The binder covers a largely nonpolar helix, a nearby strand and the adjoining loops on a CAP domain-containing protein from Paracoccaceae. It is a 68-residue minibinder that meets this surface with its first and third helices and its tail. All structures and binding outcomes here are computed predictions, and none comes from an experiment.

Target sequence: MKKTPSARTKSRLATATLFLAALSACAPAPKPKPTPPAPPPIVGSTPGHCSVPADIDIFREKLLAGINAERVKKDLSPLSVSPKLEQIAQQQACDDAVQGIYSHTGLDGSSYADRLKRIGYPTKGAHENTGMGAPAEGNDTVKTIVGFWMLSIYHRNNMLDPKITQAGIGRAHGSNGNDFWVVDFGRP

Starting binder: MSELEQLIKESLETLQRLFANNPEARRRIEKIVKKFQAKLDAGGNDPEKLEAIKQELLALMMSYFGFA

Computed backbone of the complex, before any changes:
Amino acid sequence: MKKTPSARTKSRLATATLFLAALSACAPAPKPKPTPPAPPPIVGSTPGHCSVPADIDIFREKLLAGINAERVKKDLSPLSVSPKLEQIAQQQACDDAVQGIYSHTGLDGSSYADRLKRIGYPTKGAHENTGMGAPAEGNDTVKTIVGFWMLSIYHRNNMLDPKITQAGIGRAHGSNGNDFWVVDFGRP
Amino acid sequence: MSELEQLIKESLETLQRLFANNPEARRRIEKIVKKFQAKLDAGGNDPEKLEAIKQELLALMMSYFGFA
Repeated sequence: MKKTPSARTKSRLATATLFLAALSACAPAPKPKPTPPAPPPIVGSTPGHCSVPADIDIFREKLLAGINAERVKKDLSPLSVSPKLEQIAQQQACDDAVQGIYSHTGLDGSSYADRLKRIGYPTKGAHENTGMGAPAEGNDTVKTIVGFWMLSIYHRNNMLDPKITQAGIGRAHGSNGNDFWVVDFGRP
Repeated sequence: MSELEQLIKESLETLQRLFANNPEARRRIEKIVKKFQAKLDAGGNDPEKLEAIKQELLALMMSYFGFA
């Protein structure tokens, strides 16, 4: 019968406190949005600073063949190699190996779009798949990569995009017992 | 057999080969494969159950493999 007045007073004090905090947060923050920075230079990994598998050319050939087998099953054209995409895929694989994590971000903070622009690859569509795992004997690593990317709808869609015409592949040994791989897809 | 069921089975076979030379990992993987095979035997003809099996396998694989 007499419970209402005390609860309303506390509720209004809490509301006023939140309102003052919101005003404080709004006042100081928005000015330092910088202009977009200049694209970062390609810094960090170079071919000589990471461990690349001795069989890298065989790995690249087999992984591309595995991706193209899935494309042909879907009546899509096979992808061809782009030397430019291969170069930036290998750089990103090296950067991932140095960091010990799979990533779409280079050691220099670059995105895939930044790396495409830097290498002079004019693109009408682009995707990047990354990953890591313990090295396997023989061809099992390629089968693992293709199989898991086919199960993952996001990675599957990148591999099976009918607008993509080229790929480039990189792989590097990491210090944590994992290898890191990158497949860059594009249409010039 | 559906394309999805085939992809799941191939992934399980690949996992077994990948860890065959590490006895502790092999034992763990053998238990996992047995569990997923039983799930496929029980529900592999049901598209909803098969999709759930796929999602469970992907979640497990994210803990062993990273990809983005």

Every swap is in the binder, and each variant is made from and compared with the best design so far.

## Variant 1

Gly66, in the binder's tail, forms a backbone hydrogen bond with target Met132. What does G66M do?

Result: It is predicted to impair binding, and no reliable pose emerges. This strand pairing may need glycine's flexibility or small size.

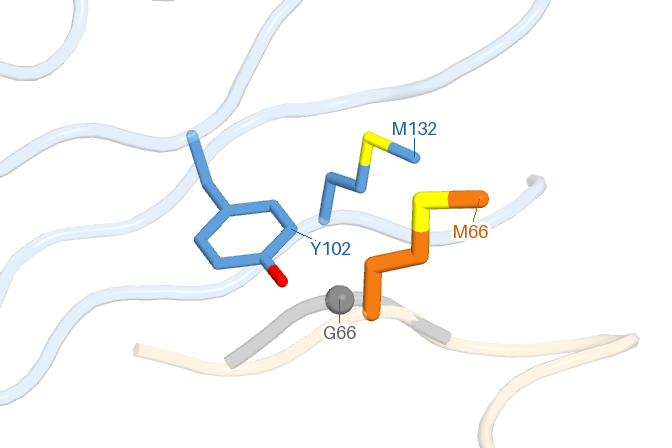
G66M laid onto the earlier pose near target Tyr102 and Met132, with the old side chain gray, the new one orange and target residues blue. Here and below, any dashes link polar atoms that lie close in one sampled model; the text counts only contacts that most of the models share.

## Variant 2

Leu57, in the binder's third helix, only grazes target Leu151. How does L57A fare?

Result: The swap is predicted to impair binding and leaves the pose uncertain. So faint a contact hardly explains this, but leucine may support the binder's own fold.

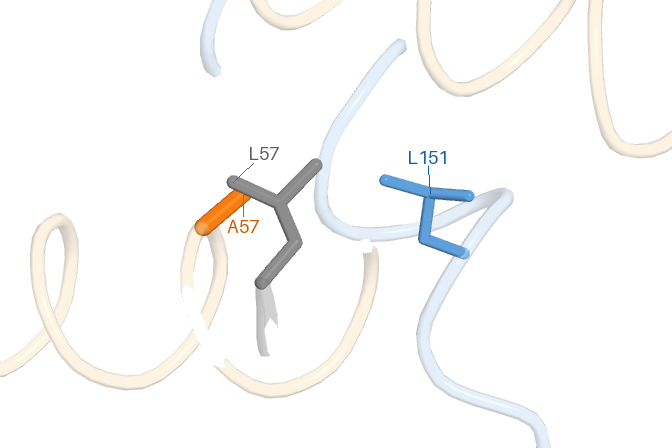
L57A laid onto the earlier pose beside target Leu151.

## Variant 3

Binder Met61 rests on target Phe148, and binder Phe65 on target Gly133, Thr144 and Phe148. What follows from M61F with F65I?

Result: Together they are predicted to impair binding, with no dependable pose. Both positions stay nonpolar, so shape may matter, though neither swap can be singled out.

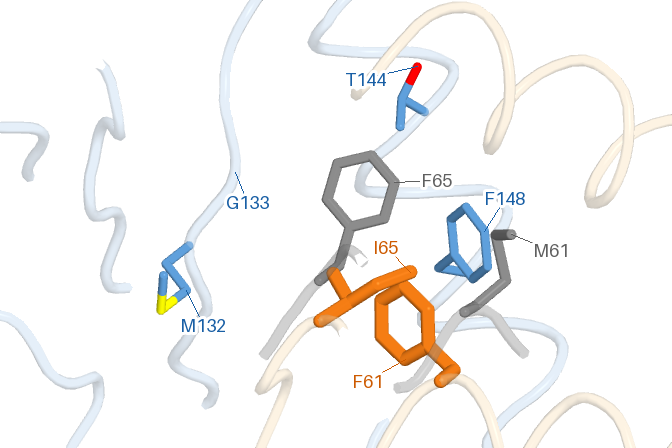
F65I and M61F with target Met132, Gly133, Thr144 and Phe148.

## Variant 4

Binder Arg17 forms a salt bridge with target Asp140 but lies near the like-charged Lys143. What if R17Q is combined with F65G, which removes the ring lying on target Gly133, Thr144 and Phe148?

Result: This pair is predicted to impair binding, and the binder cannot be placed reliably. Losing the charge, the ring or both could be responsible.

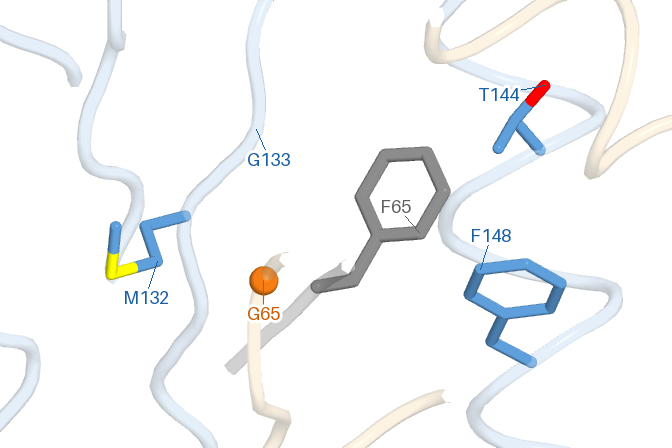
F65G with target Met132, Gly133, Thr144 and Phe148.

## Variant 5

Ser11, in the binder's first helix, sits against target Phe148. What comes of S11M?

Result: It is predicted to improve binding greatly, and becomes the best design so far. Met11 reaches target Thr144, Gly147, Phe148 and Leu151. Its long, flexible side chain probably fills the space over Gly147 that serine leaves open. The pose shifts, bringing binder Leu18 against target Asp140 and drawing binder Phe67 away from target His155.

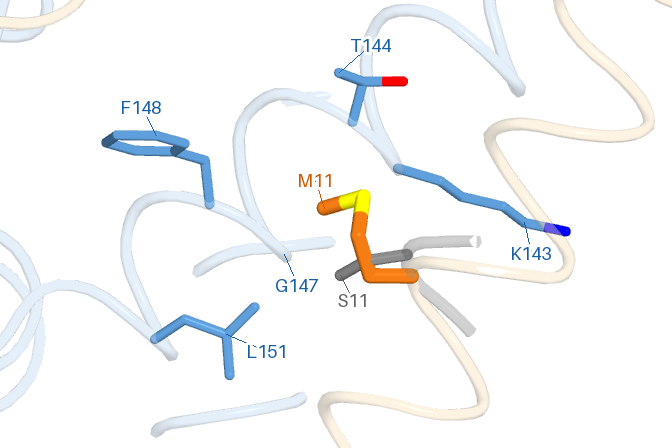
S11M with target Lys143, Thr144, Gly147, Phe148 and Leu151.

## Variant 6

Binder Lys54 lies against target Leu151 and hydrogen-bonds to its backbone. How does K54Q compare?

Result: The change is predicted to impair binding severely. Gln54 keeps both interactions, so local contacts do not explain it. Elsewhere, binder Glu3 loses its salt bridge with target Arg156, which may contribute.

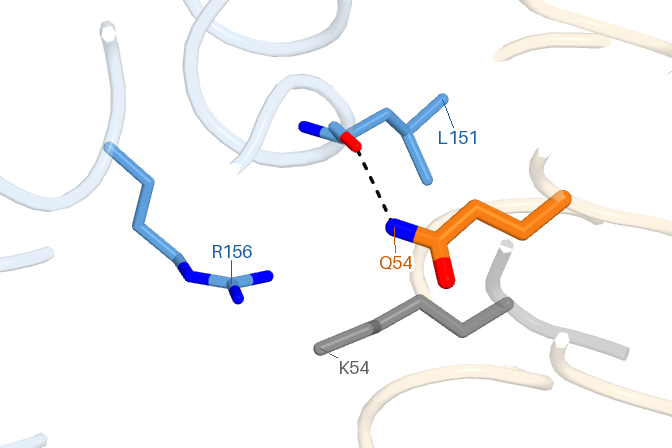
K54Q with target Leu151 and Arg156.

## Variant 7

Binder Met11 spans target Thr144, Gly147, Phe148 and Leu151, while binder Phe65 now touches target Gly133 and Thr144. What happens with M11L plus F65W?

Result: The combination is predicted to impair binding. The pose shifts and Leu11 misses target Leu151, although Trp65 adds target Thr141, Ile145, Phe148 and Trp181. Wider contact need not mean a better fit, but the swaps' effects cannot be separated here.

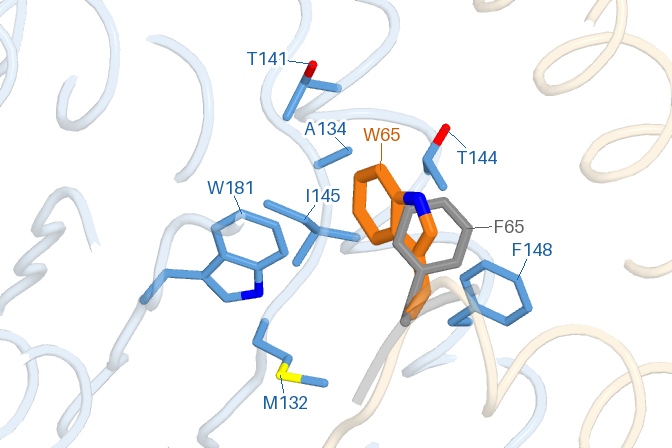
F65W with target Met132, Ala134, Thr141, Thr144, Ile145, Phe148 and Trp181.

## Variant 8

Binder Leu57 makes only glancing contact with target Leu151. What is the effect of L57K?

Result: Lysine is predicted to impair binding sharply, and gives no trustworthy pose. As with alanine, the binder may be missing a bulky nonpolar support for its helices.

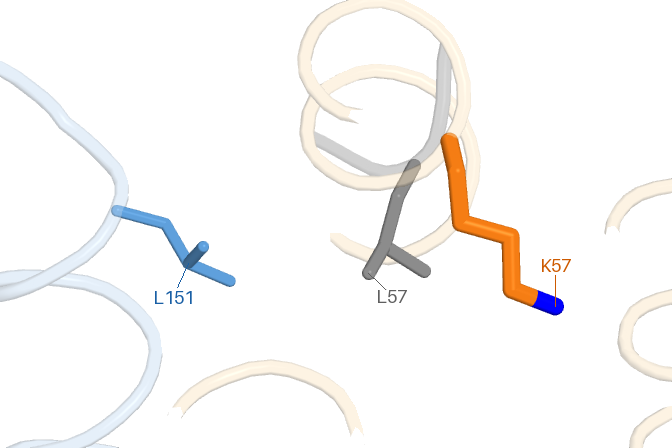
L57K laid onto the earlier pose beside target Leu151.

## Variant 9

Binder Gly66 pairs its backbone with that of target Met132. Where does G66F lead?

Result: It is predicted to impair binding heavily, leaving the pose unresolved. Together with the methionine result, this suggests that the site has little room for a large side chain.

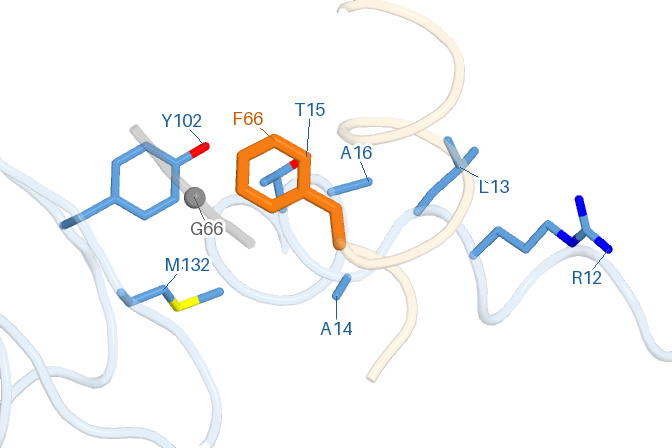
G66F laid onto the earlier pose with target Arg12 through Ala16, Tyr102 and Met132.

## Variant 10

The ring of binder Phe65 lies on target Gly133 and Thr144. What does F65L do by itself?

Result: This swap is predicted to impair binding markedly. The binder adopts a different pose, with Leu65 touching target Phe148 and hydrogen-bonding through its backbone to target Tyr102. Phenylalanine's particular size and flat shape may help seat the tail.

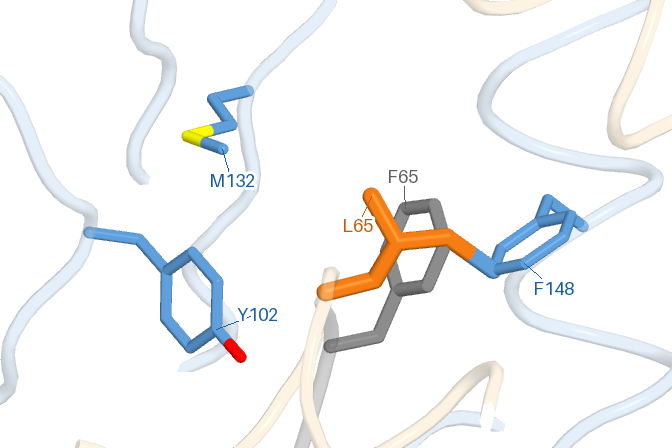
F65L with target Tyr102, Met132 and Phe148, the old binder laid onto the new pose.

## Variant 11

Binder Leu18 touches target Ala136 and Asp140, and binder Leu58 touches target Phe148 and Leu151. How do L18R and L58M fare together?

Result: They are predicted to improve binding, and both enter the best design so far. Arg18 stays on target Ala136 and hydrogen-bonds to target Thr144 and the backbone of Ala134. Met58 keeps leucine's partners and adds target Ser152. Arginine may suit this polar edge and methionine may fit more snugly, but the credit cannot be divided.

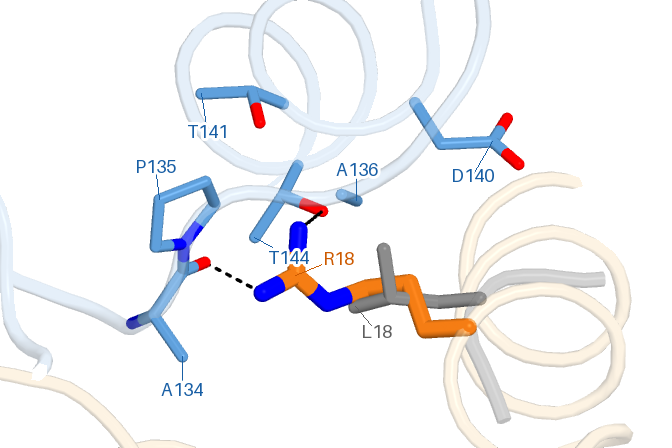
L18R with target Ala134, Pro135, Ala136, Asp140, Thr141 and Thr144.

## Variant 12

Binder Met11 covers the target helix around Gly147, and binder Arg18 hydrogen-bonds to target Ala134 and Thr144. What do M11S and R18I bring?

Result: Jointly they are predicted to impair binding. Ser11 merely brushes target Gly147 and Leu151, while Ile18 touches target Ala136 and Asp140 without arginine's hydrogen bonds. Both losses plausibly matter.

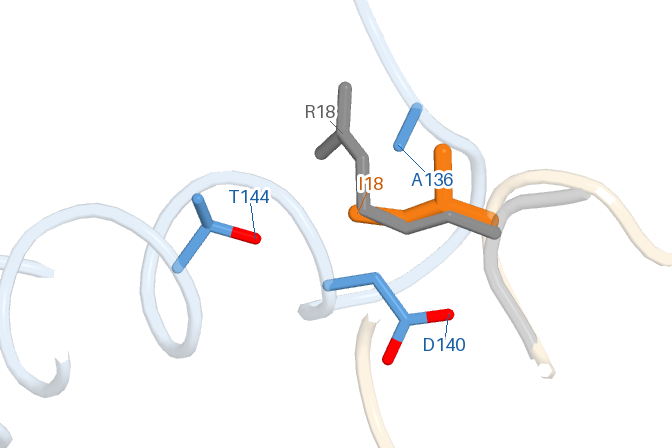
R18I with target Ala136, Asp140 and Thr144, the old binder laid onto the new pose.

## Variant 13

Binder Leu7 nestles against target Met150. What changes with L7Q?

Result: Glutamine is predicted to impair binding substantially. It only skims target Met150, Leu151 and Arg156, and binder Arg18 loses its hydrogen bond to target Thr144. A polar amide is probably a poor cover for this greasy spot.

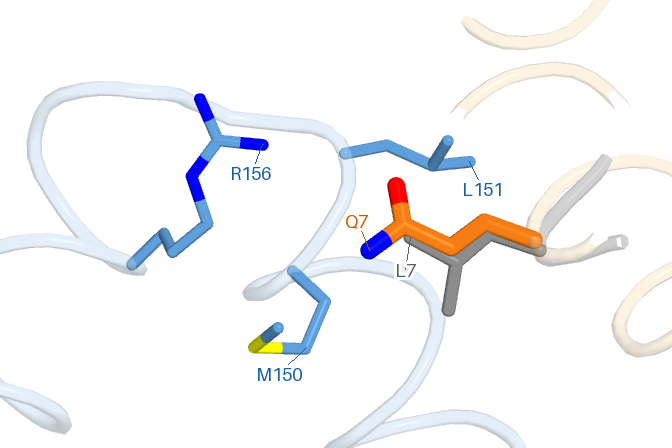
L7Q with target Met150, Leu151 and Arg156.

## Variant 14

Binder Glu3 forms salt bridges with target Lys74 and Arg156, while binder Asn21 lightly touches target Glu137. What about E3P with N21D?

Result: The pair is predicted to impair binding strongly, and no credible pose is found. Proline cannot form salt bridges and may disturb the helix, while aspartate could repel target Glu137. Either might be the cause.

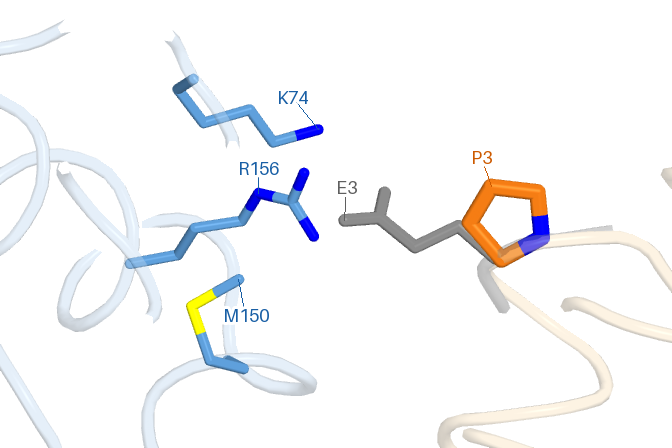
E3P laid onto the earlier pose with target Lys74, Met150 and Arg156.

## Variant 15

Binder Met11 contacts target Thr144, Gly147, Phe148 and Leu151. How does M11L fare alone?

Result: Leucine is predicted to impair binding by a wide margin. It keeps only target Gly147 and Phe148. Binder Arg18 also loses its hydrogen bond to target Thr144, and binder Met62 leaves target Phe148. Branched leucine seems to lack methionine's reach.

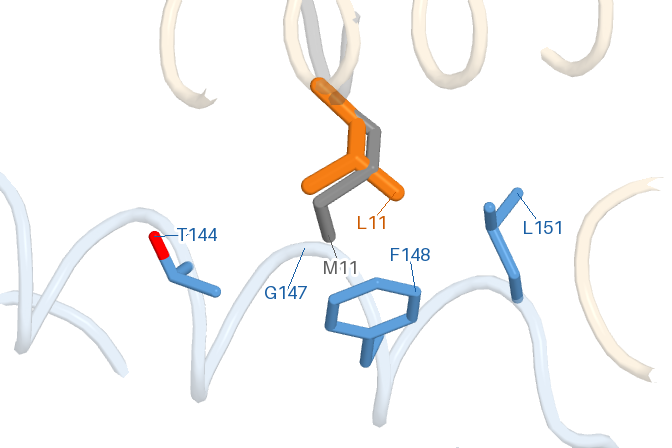
M11L with target Thr144, Gly147, Phe148 and Leu151, the old binder laid onto the new pose.

## What this target wants

The best design overall is variant 11, carrying S11M, L18R and L58M. It is predicted to bind far better than the starting binder, and its interface is modelled with confidence.

Final binder: MSELEQLIKEMLETLQRRFANNPEARRRIEKIVKKFQAKLDAGGNDPEKLEAIKQELMALMMSYFGFA

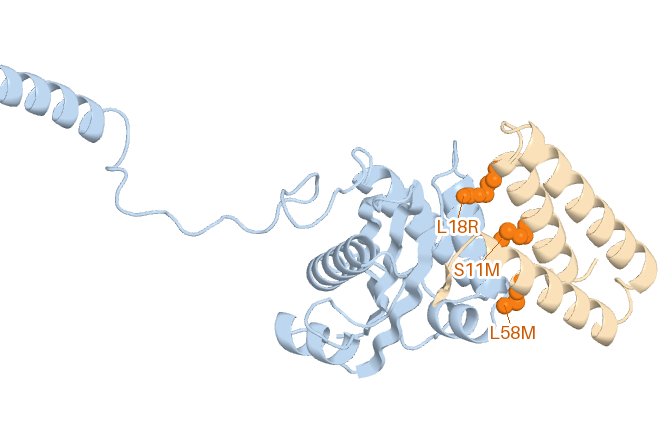
The whole final complex, with the target pale blue, the binder pale orange and side chains that differ from the start as orange spheres.

The predictions favor nonpolar cover along the target helix. The clearest case is methionine at binder position 11, reaching from target Thr144 to Leu151. Binder Leu7 covers target Met150, and binder Met58, Met61, Met62 and Phe67 gather around target Phe148.

At the edges, the favored design uses charged side chains: Glu3 facing target Lys74 and Arg156, Arg17 facing target Asp140, Arg18 reaching target Ala134 and Thr144, and Lys54 at the backbone of target Leu151. Of these, only Lys54 is tested alone. In the tail, the predictions favor Phe65 and Gly66, with the backbones of Gly66 and Ala68 pairing with target Met132 and Thr130.

They argue against serine or leucine at binder position 11, glutamine at 7 or 54, leucine at 65, bulk at 66, and a small or charged replacement for Leu57.